# Tuning an antibody against an Acinetobacter WYL domain-containing protein

An arginine just beyond a short helix marks this site on a WYL domain-containing protein from Acinetobacter, with a tryptophan and a phenylalanine nearby. The binder was an antibody Fv. All structures and binding effects described here were computed, not measured.

Target sequence: MNLRIGLVRKKKEIVLSVQHQAAEHFEQRQLFSEQKIMKKNDDGSLIISSRIAHQDQIKSLIRFWIPHVKVISPIELQQSVESDLKSYLEI

Starting antibody: VH: EVQLVQSGAEVKKPGESLKISCQAFGYTSKAQDIEWIRQMPGQGLEWIGLIPVNLGLANYNENFKGQATLSADKSSSTAYLQWSSLKASDTAMYFCARVDTKKKQQNALEYWGQGTMVTVSS VL: DVVMTQTPLSLPVTPGEPASISCTSGQSLLDSDGNNQLHWYLQKPGQSPKLLIYKASNRASGVPDRFSGSGSGTDFTLKISRVEAEDVGVYFCSQGLEFPLTFGQGTKLEIK

Structure prediction before any mutation:
């Protein structure tokens, strides 16, 4: 049994915004772990939540959906993603 | 009725590249996520990755990054799987698949292509 | 990655008898809505996999009612109440909670 099976990690909630161009994908299927659609805005964008155990895995998934997905909460996660993008662009 | 039609079987030598296709028919929604699954002979199923055909952004199983490339042609509703340098161990059946758009908030693969057999031998 | 473990790997069955396949996951498959993201597929000889059961207990379209799924969290079971010759093939469980999607190793059901 790996350590994750034997040790239940406490999951944390993150809140994400999803631009309208990608919204239907998130409505069709669960793309983020324990995804829940919290709100559909008038412009067709979404507010969704996800519960995660590992921040590194979630950053990889967020990067996959750039520019269509941003982190609303926690703010330090969004700041970390932005820092990675600035480093990639050398700014 | 959604149908996924894959390109035909291929015989390759080690070091050659591969590009196989999966064309989707009967879609009723704009979100067209196509997933790729590998099955080595006598083995189980391995998820390679997915591509939202309408957006063209690919998400990969880490085990296949650097080997597999997913791409799409939105105008023909076609997804592609490419391998840059094949090994004998890449001999497998390759399937495309997708979820049902009516069964929301789940990742059950309702529709499967017929499979593309790829044989890599020296 | 979420590890999926199936037992048995080989399942010889006499026609008309029941069959049962177990699947366990390395973590709970309950999502935030209380649904178990556990799916079952059958791959008949020479064919693509076909969805049998989604979200642990729901039969896919066209699946006979002799197939049933049960379980929650980490432990799941597929049952066939009376095995028929056409049920021969490899049965896979799969989790749909996290990417990458992962599958059990498969259970080969055979007529003995």
């Amino acid at each position: 049994m790996n350590l994750r099976i034997g040790l239940v990690r406490k999951k944390k909630e993150i809140v994400l915004s999803v631009q309208h161009q990608a919204a239907e994908h998130f409505e069709q299927r669960q793309l983020f772990s324990e995804q829940k659609i919290m709100k559909k805005n008038d412009d067709g964008s979404l507010i969704i939540s996800s519960r995660i155990a590992h921040q590194d895995q979630i950053k990889s998934l967020i990067r996959f959906w750039i520019p269509h997905v941003k982190v609303i909460s926690p703010i330090e996660l969004q700041q970390s993603v932005e820092s990675d993008l600035k480093s990639y662009l050398e700014i | 009725e959604v149908q996924l039609v894959q390109s035909g079987a291929e015989v390759k030598k080690p070091g050659e590249s591969l590009k196989i296709s999966c064309q989707a028919f009967g879609y009723t929604s704009k979100a067209q996520d196509i997933e790729w699954i590998r099955q080595m002979p006598g083995q189980g199923l391995e998820w390679i990755g997915l591509i939202p055909v309408n957006l063209g952004l690919a998400n990969y199983n880490e085990n296949f990054k650097g080997q597999a490339t997913l791409s799409a042609d939105k105008s023909s509703s076609t997804a592609y799987l490419q391998w840059s340098s094949l090994k004998a161990s890449d001999t497998a059946m390759y399937f495309c698949a997708r979820v049902d758009t009516k069964k929301k908030q789940q990742n059950a693969l309702e529709y499967w292509g017929q499979g593309t057999m790829v044989t890599v031998s020296s | 990655d979420v590890v999926m473990t199936q037992t048995p790997l080989s399942l010889p069955v006499t026609p008309g008898e029941p069959a049962s396949i177990s699947c366990t996951s390395g973590q709970s498959l309950l999502d935030s809505d209380g649904n178990n993201q556990l799916h079952w597929y059958l791959q008949k000889p020479g064919q693509s996999p076909k969805l049998l059961i989604y979200k642990a207990s729901n039969r896919a379209s066209g699946v006979p009612d002799r197939f049933s799924g049960s379980g929650s969290g980490t432990d799941f079971t597929l049952k066939i109440s009376r095995v028929e010759a056409e049920d021969v093939g490899v049965y896979f469980c799969s989790q749909g909670l996290e990417f990458p999607l992962t599958f059990g190793q498969g259970t080969k059901l055979e007529i003995k």

Numbering runs sequentially along each chain. At the start, heavy-chain D33 and E35 formed salt bridges with that arginine, target R29, while the second heavy-chain binding loop lay against target F64 and W65. Each mutant was built on, and compared with, the best design so far, called the baseline.

## 1. Heavy-chain 101 and light-chain 99

The first mutant combined T to Y at heavy-chain position 101 with F to D at light-chain position 99. The threonine had rested on target Q28, the phenylalanine on target L31.

Predicted affinity fell, and the baseline stayed. No reliable binding pose emerged. A charge beside a leucine may have been costly, but either mutation could have been responsible.

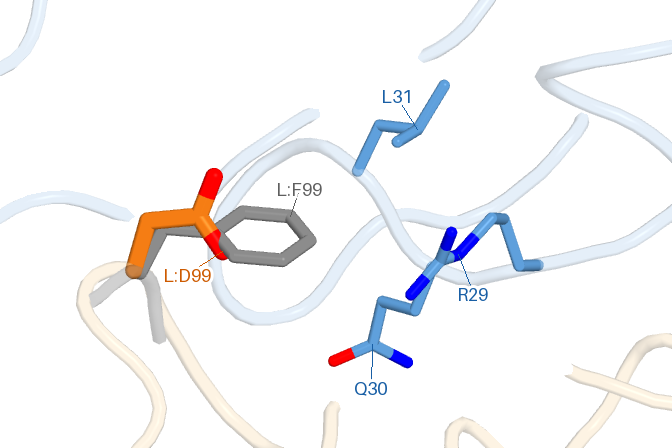
Light-chain F to D at position 99, overlaid on the earlier design's pose near target R29, Q30 and L31, with the old side chain gray, the new one orange and target residues blue. Only one of the repeated predictions is pictured each time, with dashes for its possible hydrogen bonds; only those that persist from model to model count as bonds in the text.

## 2. Heavy-chain 33 and 99

Next came D to F at heavy-chain position 33 and V to I at position 99. Besides its salt bridge, the aspartate had hydrogen-bonded to target H25. The valine had touched target R29.

Predicted affinity rose, and both mutations entered the baseline. F33 packed against target H25, R29, L31 and W65, while I99 reached both Q28 and R29. Nonpolar packing around the arginine probably outweighed the lost salt bridge, although neither mutation was tested alone.

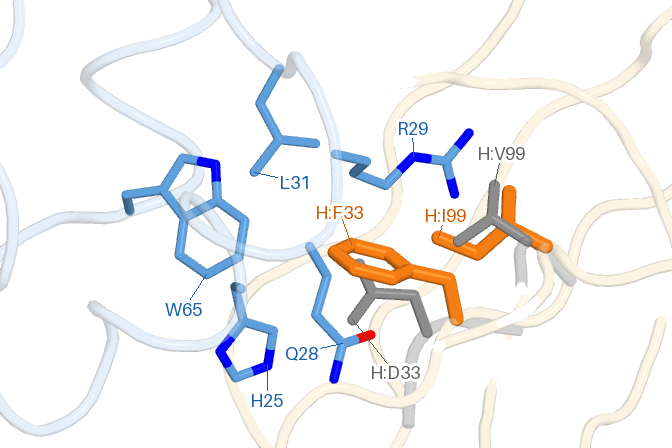
Heavy-chain D to F at position 33 and V to I at position 99, with target H25, Q28, R29, L31 and W65.

## 3. Light-chain 30

L to V at light-chain position 30 shortened a residue with no consistent target contact.

Predicted affinity held steady, so leucine stayed. Valine was also out of reach, which probably explains the indifference, though nearby light-chain S32 loosened its contact with target E34.

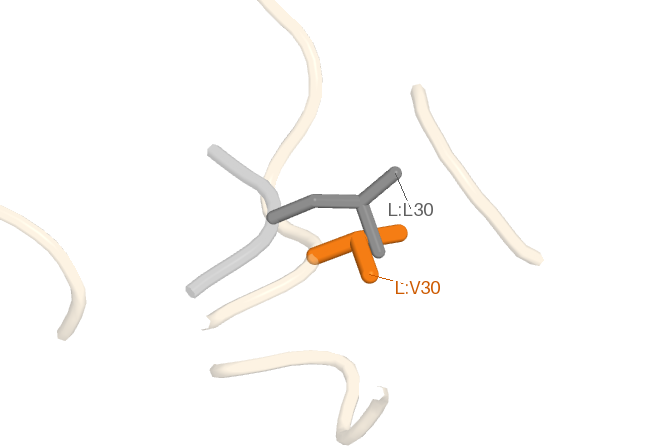
Light-chain L to V at position 30, with no target residue near enough to draw.

## 4. Heavy-chain 55 and light-chain 32 and 99

This mutant joined L to F at heavy-chain position 55 with S to W at light-chain position 32 and F to A at light-chain position 99. L55 had touched target A22, H25 and W65. S32 had hydrogen-bonded to the backbone of target E34 and Q35, and F99 had covered target L31.

Predicted affinity barely moved, and none was kept. F55 additionally reached target Q21 and H68, and W32 met target E13, S49 and R51, but A99 left L31. Gains and losses may have cancelled.

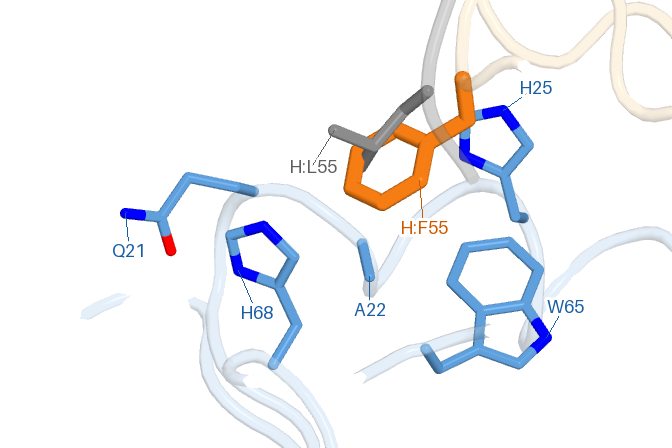
Heavy-chain L to F at position 55, with target Q21, A22, H25, W65 and H68.

## 5. Heavy-chain 52

P to A at heavy-chain position 52 replaced a proline that leaned on target W65.

Predicted affinity rose, and alanine was carried forward. It only grazed target H25 and W65, so direct contacts did not explain the gain. Removing the rigid ring may have let the loop settle beside heavy-chain F33.

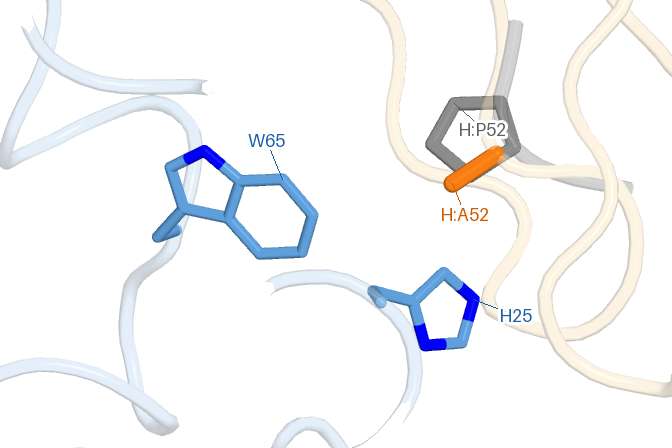
Heavy-chain P to A at position 52, with target H25 and W65.

## 6. Heavy-chain 58

A to N at heavy-chain position 58 altered a residue that just brushed target F64.

With predicted affinity essentially unchanged, alanine remained. Asparagine was equally peripheral, and its amide apparently found no partner on the target.

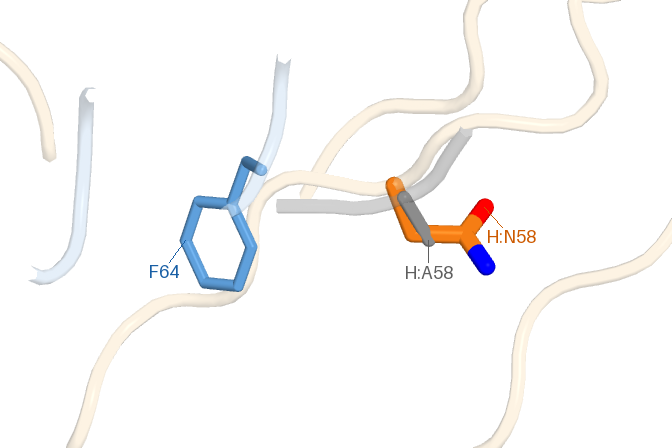
Heavy-chain A to N at position 58, with target F64.

## 7. Heavy-chain 105

Q to N at heavy-chain position 105 shortened a well-connected side chain. The glutamine had hydrogen-bonded to target Q35 and the backbone of F26 and E27, with further bonds to Q28 and Q30.

Predicted affinity rose, making this the baseline. N105 kept only a backbone bond to target Q28. Elsewhere, heavy-chain K103 bonded to Q28, while light-chain S32 bonded to target Q30 and light-chain F99 reached target L61. Such rearrangements may have compensated, but the cause remained unclear.

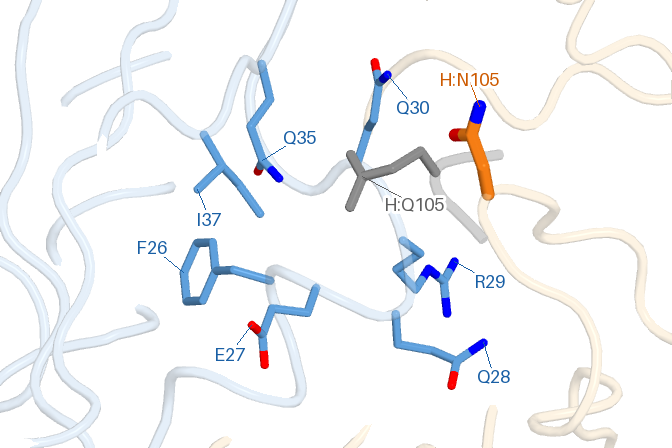
Heavy-chain Q to N at position 105, with target F26 through Q30, Q35 and I37.

## 8. Heavy-chain 33

F to W at heavy-chain position 33 enlarged the ring nestled among target H25, R29, L31 and W65.

Predicted affinity fell sharply, so phenylalanine stayed. Tryptophan kept those partners and even hydrogen-bonded to target Q28, but heavy-chain L50 lost target F64 and light-chain E98 lost its bond to target S33. The larger ring probably pushed the surrounding interface out of place.

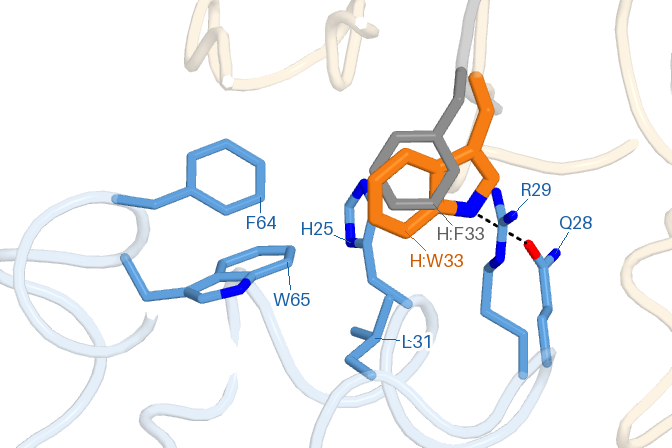
Heavy-chain F to W at position 33, with target H25, Q28, R29, L31, F64 and W65.

## 9. Light-chain 37

Q to L at light-chain position 37 changed a glutamine that had no lasting contact with the target.

The mutant was dropped after predicted affinity fell. Leucine scarcely reached target Q30, and heavy-chain K103 and N105 lost their backbone bonds to target Q28, though other bonds formed. The glutamine may have supported the neighboring loops.

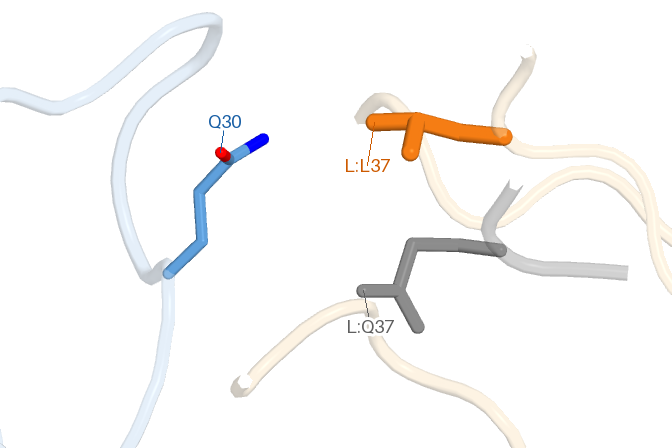
Light-chain Q to L at position 37, with target Q30.

## 10. Heavy-chain 57

L to I at heavy-chain position 57 moved the branch point of a side chain lying on target F64 and W65.

Predicted affinity fell, and leucine remained. Isoleucine touched both rings, but heavy-chain F33 lost W65, heavy-chain L50 lost F64, and light-chain F99 lost target L61. The new shape seemed to suit these particular neighbors less well.

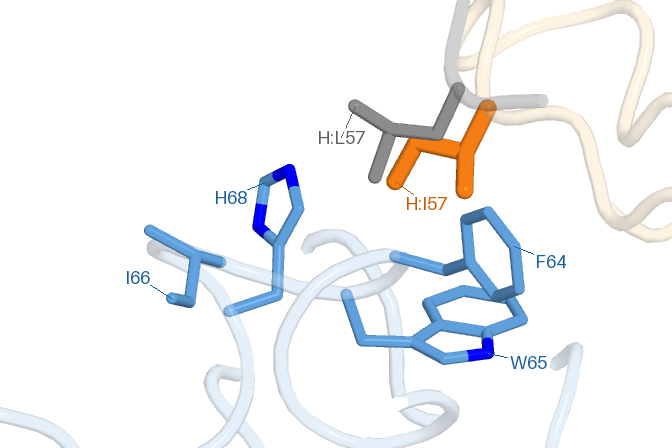
Heavy-chain L to I at position 57, with target F64, W65, I66 and H68.

## 11. Light-chain 31

D to L at light-chain position 31 removed a charge that lay at the edge of target Q30.

Here predicted affinity fell, leaving the baseline intact. Leucine packed on target E34, while light-chain S32 lost its contacts with Q30 and E34. This polar patch probably offered little reward for a hydrophobic side chain.

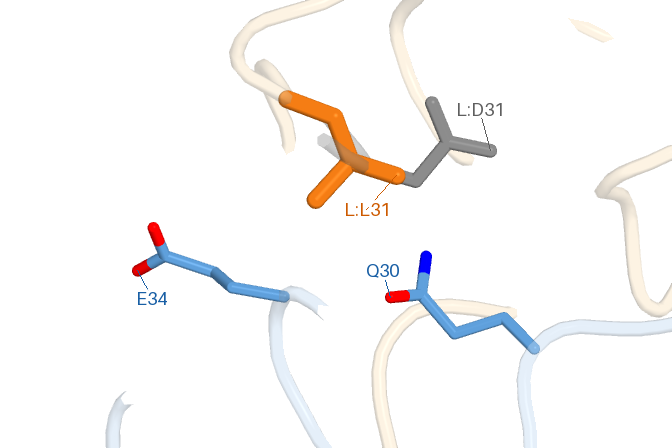
Light-chain D to L at position 31, with target Q30 and E34.

## 12. Heavy-chain 34 and 57

I to M at heavy-chain position 34 accompanied L to I at position 57. I34 had made no regular target contact, and L57 had lain on target F64 and W65.

Predicted affinity fell steeply, and both were discarded. I57 kept its partners and M34 found none. Since the loss exceeded that from I57 alone, methionine likely added harm, perhaps by disturbing the core beneath heavy-chain F33.

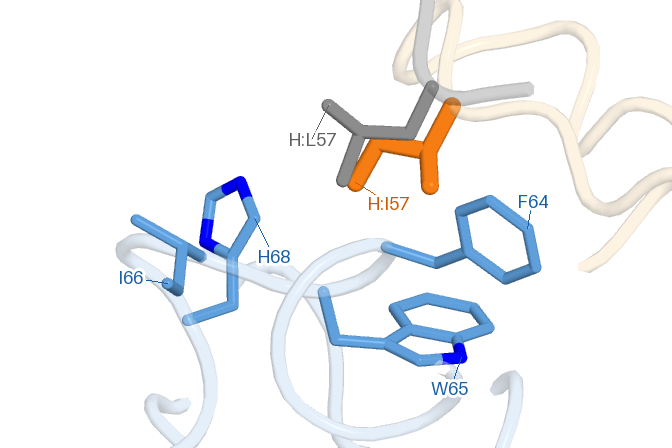
Heavy-chain L to I at position 57, with target F64, W65, I66 and H68.

## 13. Heavy-chain 59, 101 and 103

The heavy chain received N to R at position 59, T to Y at position 101 and K to I at position 103. N59 had touched target F64, T101 had skimmed target Q28, and K103 had bonded to Q28 through its backbone.

A large fall in predicted affinity left the baseline unchanged. R59 still touched F64, and Y101 engaged Q28 as I103 let go. Heavy-chain L50 and light-chain F99 lost packing, possibly through crowding, but no single mutation could be blamed.

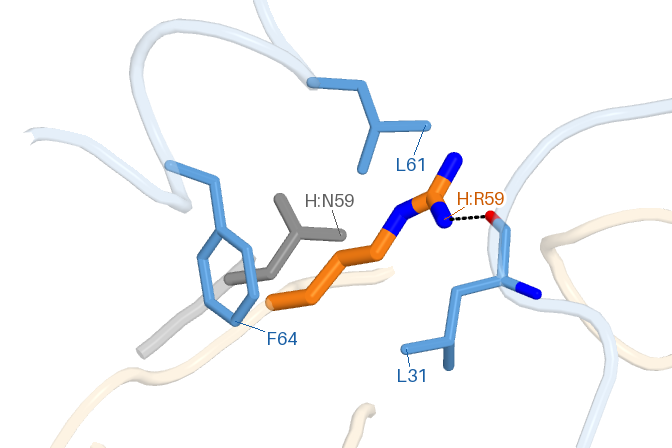
Heavy-chain N to R at position 59, with target L31, L61 and F64.

## 14. Heavy-chain 57 and 105 and light-chain 99

This mutant combined L to I at heavy-chain position 57, N to Q at heavy-chain position 105 and F to L at light-chain position 99. L57 had covered target F64 and W65, N105 had bonded to the target Q28 backbone, and F99 had touched target L31 and L61.

Predicted affinity rose, and all three were kept. Q105 again bonded to target F26, E27 and Q35, and packed on I37. I57 rested on W65, while L99 made only glancing contacts and heavy-chain L50 moved onto target L31. Isoleucine alone had done worse, and glutamine had earlier lost to asparagine, so the benefit probably depended on the combination.

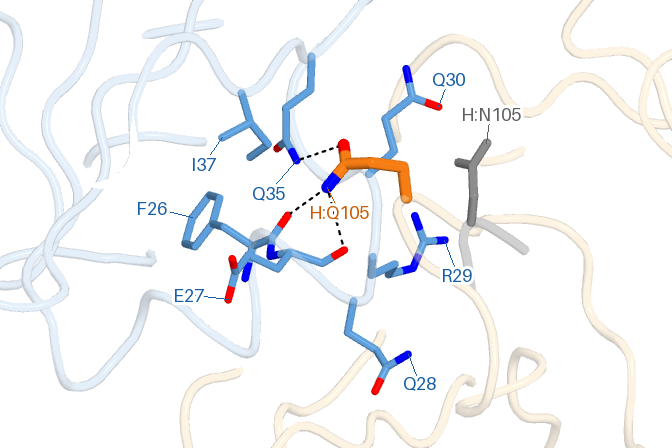
Heavy-chain N to Q at position 105, with target F26 through Q30, Q35 and I37.

## 15. Heavy-chain 33

F to A at heavy-chain position 33 removed the ring that contacted target H25, R29, L31 and W65.

Predicted affinity fell, and phenylalanine was retained. Alanine hardly reached H25 and R29, and lost L31 and W65. Together with the tryptophan result, this suggested a pocket that needed filling but had limited room.

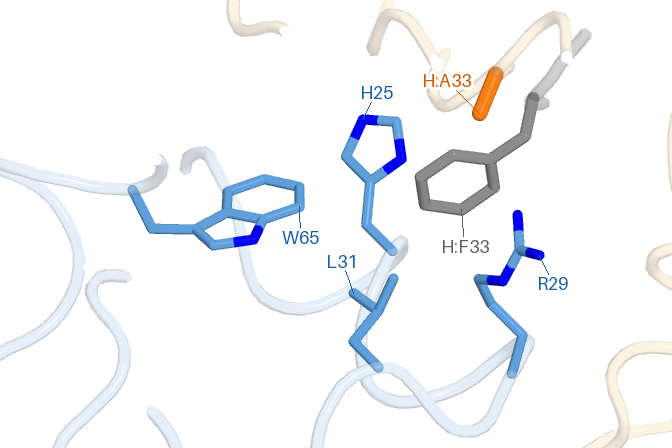
Heavy-chain F to A at position 33, with target H25, R29, L31 and W65.

## The resulting antibody

Mutant 14 was the best overall, with a confidently modelled interface and predicted affinity far above the start. It differed by heavy-chain F33, A52, I57 and I99, and light-chain L99.

Final antibody: VH: EVQLVQSGAEVKKPGESLKISCQAFGYTSKAQFIEWIRQMPGQGLEWIGLIAVNLGIANYNENFKGQATLSADKSSSTAYLQWSSLKASDTAMYFCARIDTKKKQQNALEYWGQGTMVTVSS VL: DVVMTQTPLSLPVTPGEPASISCTSGQSLLDSDGNNQLHWYLQKPGQSPKLLIYKASNRASGVPDRFSGSGSGTDFTLKISRVEAEDVGVYFCSQGLELPLTFGQGTKLEIK

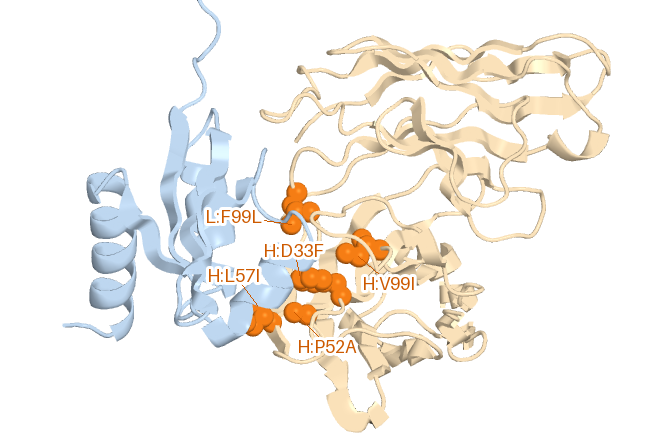
The final complex, with the target pale blue, the antibody pale orange and side chains that differ from the start as orange spheres.

## What this target wants

The predictions favored phenylalanine at heavy-chain position 33, packed among target H25, R29, L31 and W65. Around it, the best design kept heavy-chain E35 paired with R29 and placed aliphatic side chains at heavy-chain positions 50, 55, 57 and 99. Alanine was preferred to proline at heavy-chain position 52.

Along target F26 to Q30, the favored design relied on hydrogen bonds, many through the backbone, from heavy-chain positions 101 to 107. Position 105 carried an amide whose preferred length seemed to depend on other mutations.

The predictions disfavored tryptophan or alanine at heavy-chain position 33, leucine at light-chain positions 31 and 37, and probably methionine at heavy-chain position 34. Heavy-chain Y101 and light-chain D99 remained suspect, having appeared only in losing combinations.